# Substitutions in a nanobody designed against a glycosyl transferase family 28 protein

Target, a bacterial glycosyl transferase family 28 C-terminal domain-containing protein: MIFVCVGSRKFQFNRLIEKIDELVGAGFIKDEVFAQTAATTYIPKYIESKPYLSSDEFRLYQSRADLIITHGGTGAMLGALKLGKQVIAVPRLFKYGEHSDDHQTQVAGVLENQGYLRCVLDVDELLETIERLEKNPIEKKYTNPSQVVSIIEQFIMKGS

Starting binder, a nanobody (VHH): QVQLQESGGGLVEAGGSLRLSCLGSGLISSIKRMGWFRQAPGKEREFVASINRAGDFINYADSVKGRFTISRDNAKNTVYLQMSSLKPEDTAVYYCAGYSGRSLNVWGQGTQVTVSS

The predicted pose of the binder on its target:
Amino acid sequence: MIFVCVGSRKFQFNRLIEKIDELVGAGFIKDEVFAQTAATTYIPKYIESKPYLSSDEFRLYQSRADLIITHGGTGAMLGALKLGKQVIAVPRLFKYGEHSDDHQTQVAGVLENQGYLRCVLDVDELLETIERLEKNPIEKKYTNPSQVVSIIEQFIMKGS
Amino acid sequence: QVQLQESGGGLVEAGGSLRLSCLGSGLISSIKRMGWFRQAPGKEREFVASINRAGDFINYADSVKGRFTISRDNAKNTVYLQMSSLKPEDTAVYYCAGYSGRSLNVWGQGTQVTVSS
């Protein structure tokens, strides 16, 4: 099962939800997919979705997932990593009207460089990234959360 | 531009075999994944199989898994679908398609496969 989550922001994330729905509809993704869609305006044709989840529902989908595809929100990425999940981060980008800036690329980039997840900036690379993780799962464990939080905080303060 | 041309369709008895070919021409390097799709009369087009350029990521529809094999010969710009243990339910027009990562926007004209009981 793949869990797709986009946070609770008021901005749409059509780019991610449309791409996932397209890949499922074309038969390129065989896994069951559930998406938390927030303010996304695209209406999925093939995947199950809900705009907002309770905390209990969110934890249930995270725990059931074999792969979590998430926006570049720090809490969402770290929450998934703490559960030992395979994670693809797709940062929200200003140029697509998904966020007020591009700062999610910085945090997601740090976590990718440390070897914890894959960061996908262009959703046209998403299918290949899913397939590579299926064949070669990331083995690095999120076992030192205070060190990782410190690295992210230093990066955000320098890049923000 | 990319052009795709299917061949190898025809009439075959149930339990028989066919090999479909998809010849690509033009800017083939822009295609990240090649696939086979089929459309039976009165039904929606459905996924059959796909293969990436390197040939190391292959998917099959559950209905054809174990019976069909997708392969490619990059030197000939050709993708194959080896179909075995054919059933009447496999009767359809088979389409080759190219996926650039952005969309399925390159399609062949299709080749008819008819499986008689």

The site on the target combined a hydrophobic patch, formed by helical L23 and L127 and loop residue F28, with charged neighbours including K19, K30, D124, E125, E131 and K135. The starting nanobody met the patch with R33 (CDR1), S50 (CDR2), and Y99 and L104 (CDR3), while its framework lay against the target loop. Numbering is sequential along each chain and follows no antibody scheme.

All structures and binding effects described here were computed, not measured. Each round modified the baseline, meaning the best design up to that point.

## Round 1: F57L and I58T

The CDR2 substitutions F57L and I58T were predicted to strengthen binding and entered the baseline. F57 had rested against target E131 and K135, whereas leucine lay along E128, E131 and R132. Position 58 made no lasting contact in either form. Elsewhere, binder D56 gained a salt bridge to target R132, Y99 reached target E22, and F47 left target A26. The smaller leucine may have let CDR2 settle against the helix, although neither substitution was tested alone.

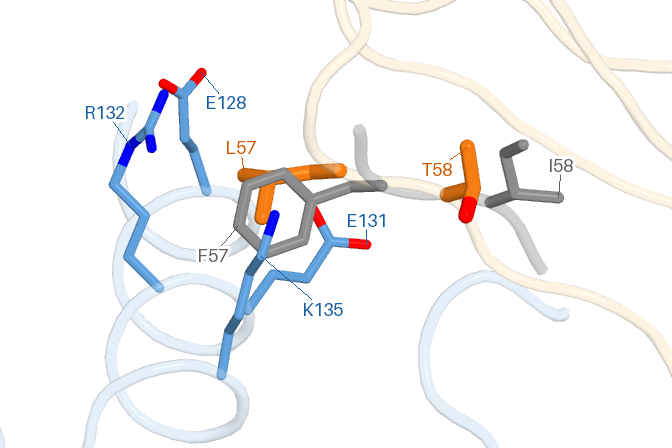
F57L and I58T near target E128, E131, R132 and K135, with old side chains in gray, new ones in orange and target residues in blue. Throughout, dashed lines are the polar contacts of just the one model drawn; the text counts only contacts that most of the models share.

## Round 2: R33V and R102H

With R33V in CDR1 and R102H in CDR3, the variant scored far below the baseline and was dropped. R33 had lain against target F28 and L127 while pairing with E131, and R102 had paired with target D124. The variant could not be placed reliably, so its contacts were unknown. Short valine and mostly neutral histidine would presumably sustain neither salt bridge.

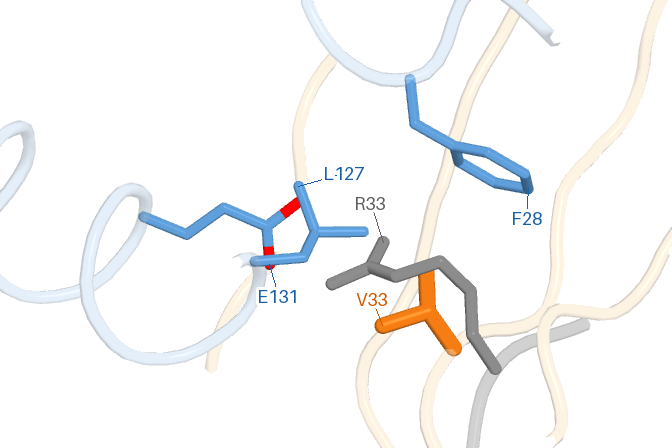
R33V beside target F28, L127 and E131.

## Round 3: R33Y and L57R

Combining R33Y with L57R was predicted to diminish binding greatly, and the baseline stood. No dependable binding geometry emerged. Tyrosine removed the charge that had paired with target E131, while arginine put a positive charge where leucine had touched target R132. Either change could have contributed.

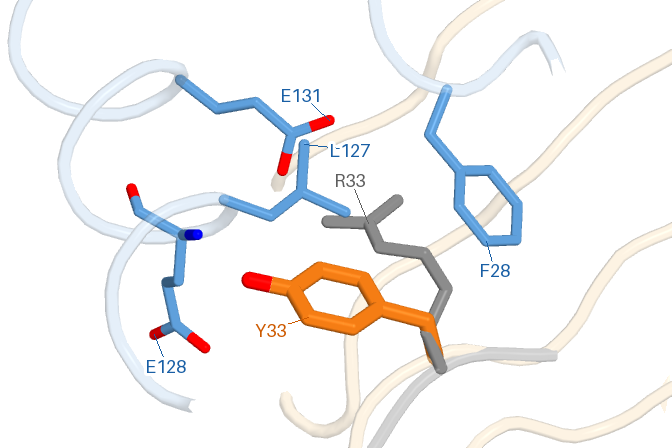
R33Y with target F28, L127, E128 and E131, the variant superimposed on the earlier design's pose.

## Round 4: S50A and L57Y

After S50A and L57Y, both in CDR2, the modelled interaction became much weaker, and neither was kept. Alanine removed the hydroxyl of a serine that had touched target F28, and tyrosine added bulk where leucine had fitted along the target helix. Crowding at position 57 was a possible cause, but the variant's placement was too uncertain to show it.

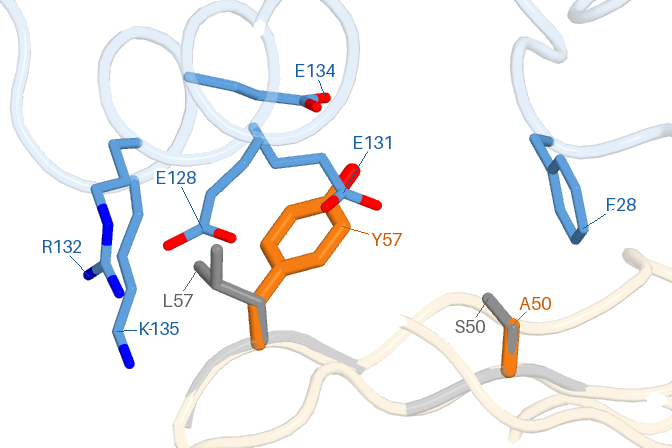
S50A and L57Y overlaid on the earlier design's pose, with target F28, E128, E131, R132, E134 and K135.

## Round 5: R33N, S50L and D56M

A variant carrying R33N, S50L and D56M was predicted to bind far worse and was set aside. It had no well-defined position on the target. The substitutions altered both R33 and S50 beside target F28 and removed the charges that had linked binder R33 to E131 and binder D56 to R132. Lost charge pairing plausibly mattered, though the effects could not be separated.

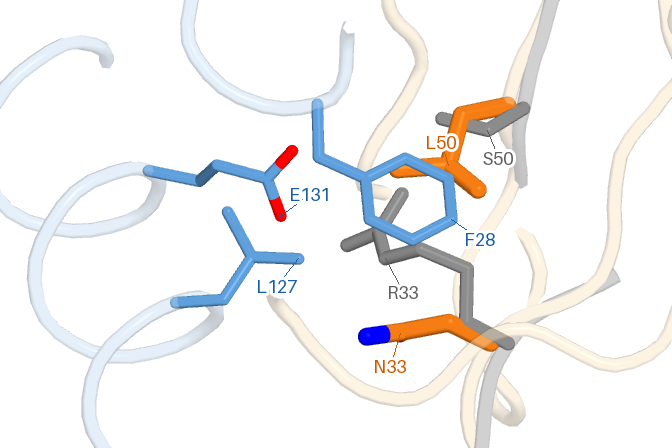
R33N and S50L placed on the earlier design's pose, near target F28, L127 and E131.

## Round 6: S50H

S50H alone scored far below the baseline, which was retained. Serine had sat against target F28, and the histidine variant gave no trustworthy complex. Because binder R33 also touched F28, the larger ring may have competed with the arginine for space.

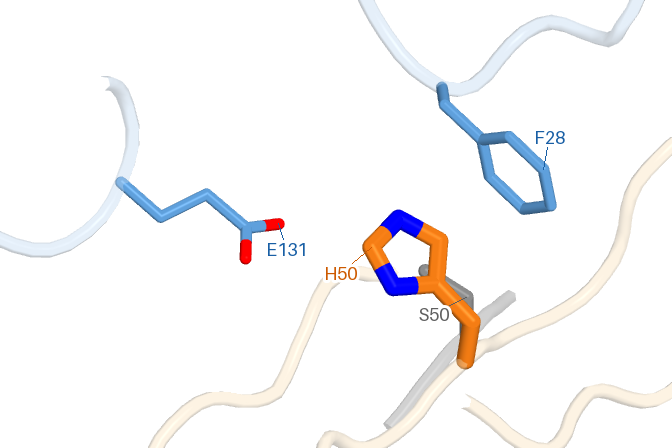
S50H next to target F28 and E131.

## Round 7: R102K

The CDR3 substitution R102K was predicted to boost binding and was carried forward. Arginine and lysine each formed a salt bridge with target D124, as suits a positive side chain facing a carboxylate. The contacts did not explain the preference for lysine.

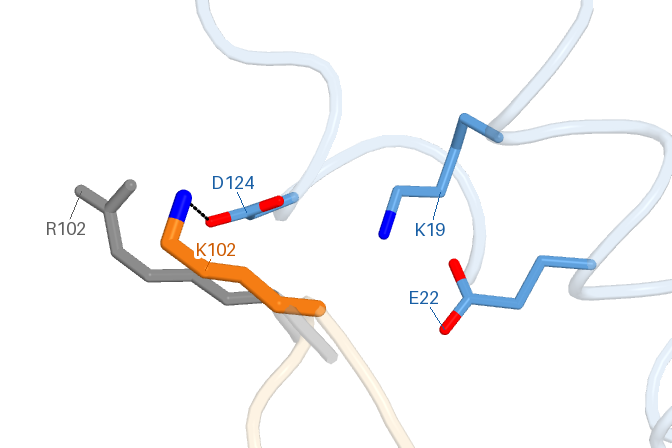
R102K with target K19, E22 and D124.

## Round 8: S50H

Applied to the baseline that now carried K102, S50H was predicted to weaken binding sharply and was not adopted. Replacing the serine beside target F28 again left the complex poorly defined. The change in CDR3 had evidently done nothing to accommodate histidine.

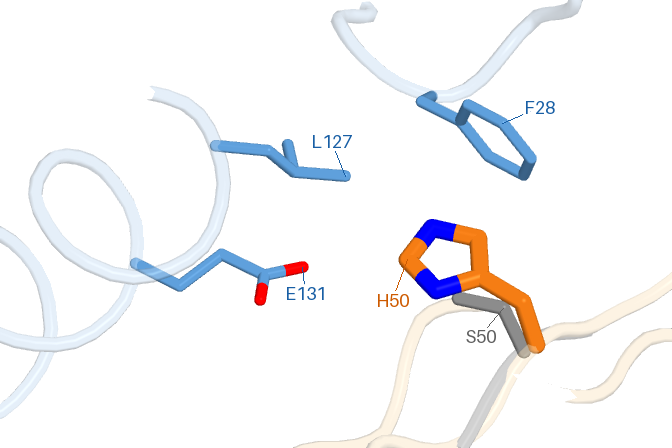
S50H among target F28, L127 and E131.

## Round 9: R33Y and Y99L

Pairing R33Y with the CDR3 substitution Y99L made the modelled interaction far weaker, so the baseline remained. Y33 kept arginine's contacts with target F28 and L127, lay against E128 and E131, and replaced the E131 salt bridge with a hydrogen bond. L99 still touched target L23 and F28 but lacked tyrosine's hydrogen bonds to K19 and E22.

Binder K32 also lost its salt bridge to target E125. In the framework, F47 moved from target G27 and F28 to K30, and F37 reached target A26. Lost polar anchoring may have shifted the nanobody, but neither substitution could be singled out.

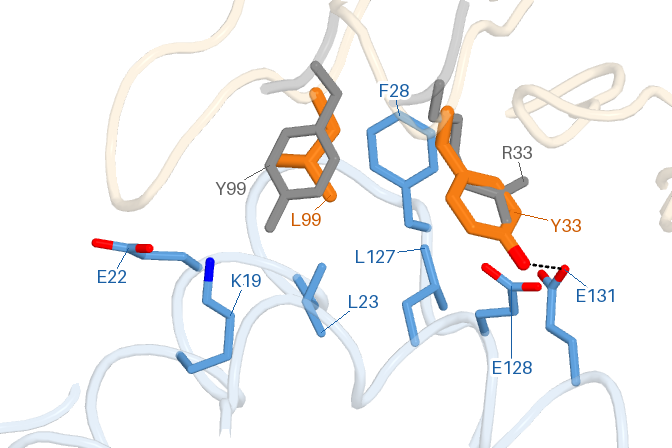
R33Y and Y99L with target K19, E22, L23, F28, L127, E128 and E131.

## Round 10: Y99K

The single substitution Y99K was predicted to diminish binding severely and was discarded. Tyrosine had covered target L23 and F28 while hydrogen bonding to K19 and E22; the lysine variant could not be positioned with any certainty. A flexible cation was probably a poor match for a hydrophobic patch next to target K19.

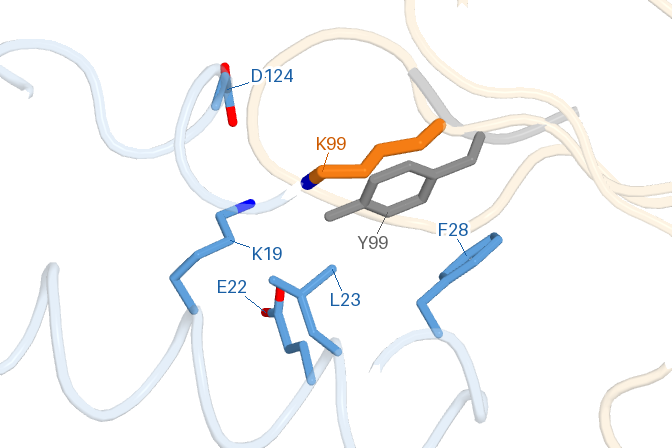
Y99K near target K19, E22, L23, F28 and D124.

## Round 11: S50N and L57Q

With S50N and L57Q, the nanobody was predicted to bind much worse, leaving the baseline unchanged. Polar amides replaced the serine beside target F28 and the leucine along target E128, E131 and R132. They may have been costly to bury, although there was no reliable structure against which to check this.

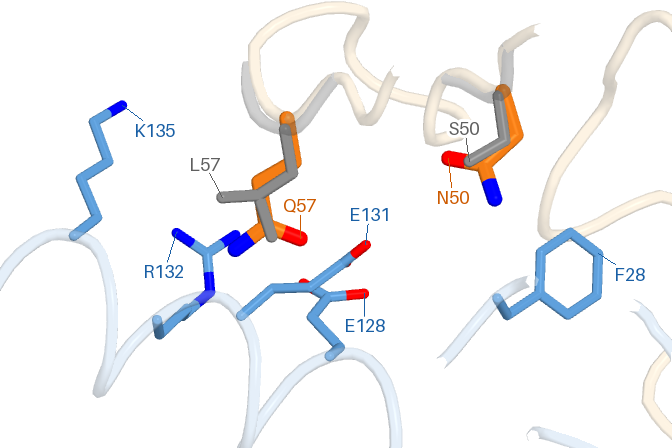
S50N and L57Q superimposed on the earlier design's pose, with target F28, E128, E131, R132 and K135.

## Round 12: I28V, R33Y and S50H

The combination of I28V, R33Y and S50H scored above the baseline and replaced it. Binder position 28, in CDR1, had no persistent contact before or after. Y33 gave up arginine's contact with target F28 and its salt bridge, lying instead along L127, E128 and E131 and hydrogen bonding to E131. H50 kept serine's contact with target F28 and added its own hydrogen bond to E131. Binder Y99 also reached target L127, and K102 gained a backbone hydrogen bond to target K19.

S50H had twice scored far below the baseline with R33 present, so its effect depended on context. Tyrosine probably freed room for histidine between target F28 and E131, though a contribution from I28V could not be excluded.

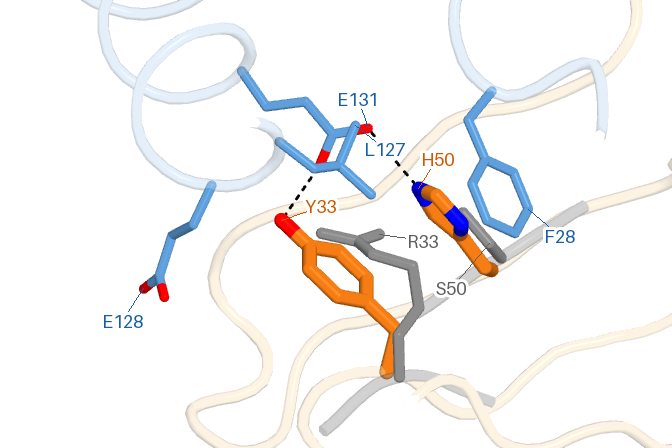
R33Y and S50H with target F28, L127, E128 and E131.

## Round 13: L57R

On its own, L57R was predicted to weaken binding greatly, and leucine was kept. The variant found no convincing orientation. Leucine had lain along target E128, E131 and R132, presumably against their aliphatic portions. Despite the nearby glutamates, arginine may have fitted this surface poorly or been repelled by R132.

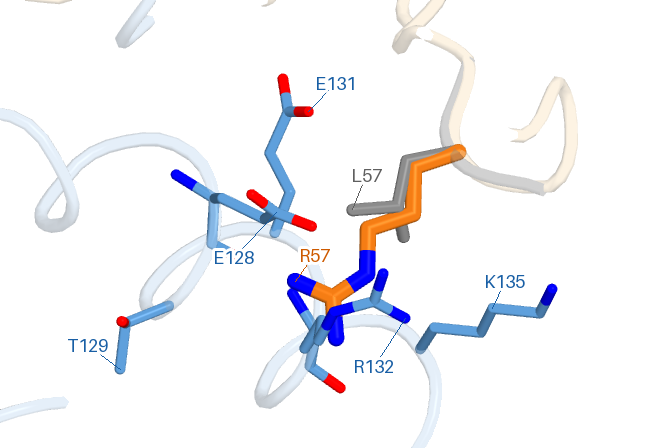
L57R overlaid on the earlier design's pose, with target E128, T129, E131, R132 and K135.

## Round 14: Y33F, G101S and S103Y

Y33F, together with G101S and S103Y in CDR3, scored far below the baseline and was not retained. F33 stayed against target L127, E128 and E131 but had no hydroxyl for the E131 hydrogen bond. S101 touched target D124 and lost glycine's backbone hydrogen bond to K19. S103 had only grazed target E22, and Y103 found no stable partner.

Binder F47 and N59 also lost their hold on the target loop around F28. New contacts from binder K32, F37 and L104 to target D124, A26 and E22, respectively, apparently did not compensate. No substitution's share was isolated.

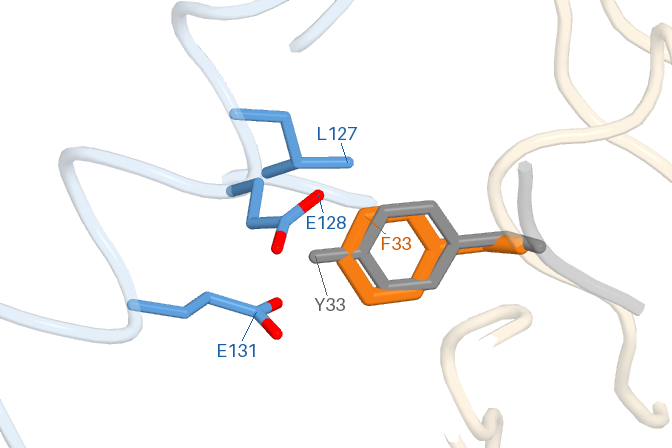
Y33F beside target L127, E128 and E131.

## Round 15: G101W and L104I

With G101W and L104I in CDR3, the modelled interaction grew far weaker, and the baseline held. W101 lay against target D124 and E125 but lacked glycine's backbone hydrogen bond to K19, and I104 did not maintain leucine's contact with target F28. Binder Y99 also withdrew from target L23 and L127. Together the substitutions seemed to pull CDR3 partly off the hydrophobic patch, outweighing any relief from separating binder K65 and the like-charged target K30.

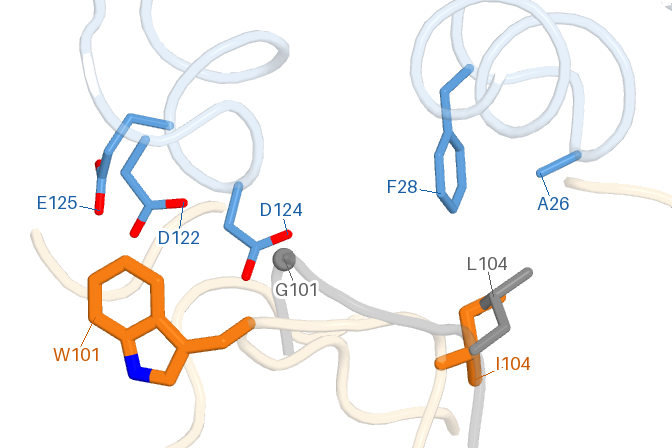
G101W and L104I with target A26, F28, D122, D124 and E125.

## Final design

The best design came from round 12 and carried I28V, R33Y, S50H, F57L, I58T and R102K. It was predicted to bind far better than the starting nanobody, and its interface was modelled with confidence.

Final sequence: QVQLQESGGGLVEAGGSLRLSCLGSGLVSSIKYMGWFRQAPGKEREFVAHINRAGDLTNYADSVKGRFTISRDNAKNTVYLQMSSLKPEDTAVYYCAGYSGKSLNVWGQGTQVTVSS

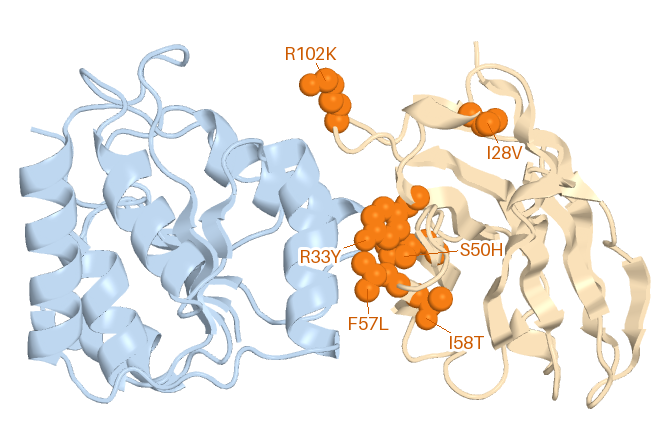
The whole final complex, with the target in pale blue, the binder in pale orange and side chains that differ from the start as orange spheres.

## What the predictions favored

The predictions favored a binder that covered target L23, F28 and L127 while hydrogen bonding to the charged residues around them. Binder Y99 did both, as did Y33 and H50, polar rings that appeared to work as a pair at target E131. The preferred design also had leucine at 57 along the helix, leucine at 104 against target F28, and glycine at 101 for a backbone bond to target K19. At the rim, binder K32, D56, D62 and K102 complemented target E125, R132, K30 and D124, respectively, while binder F37, F47, N59 and Y60 held the target loop.

Single substitutions argued against arginine at 57, lysine at 99, and histidine at 50 while R33 remained. Combined substitutions suggested, less directly, avoiding changes that strip target E131 or K19 of polar partners or draw CDR3 away from the hydrophobic patch.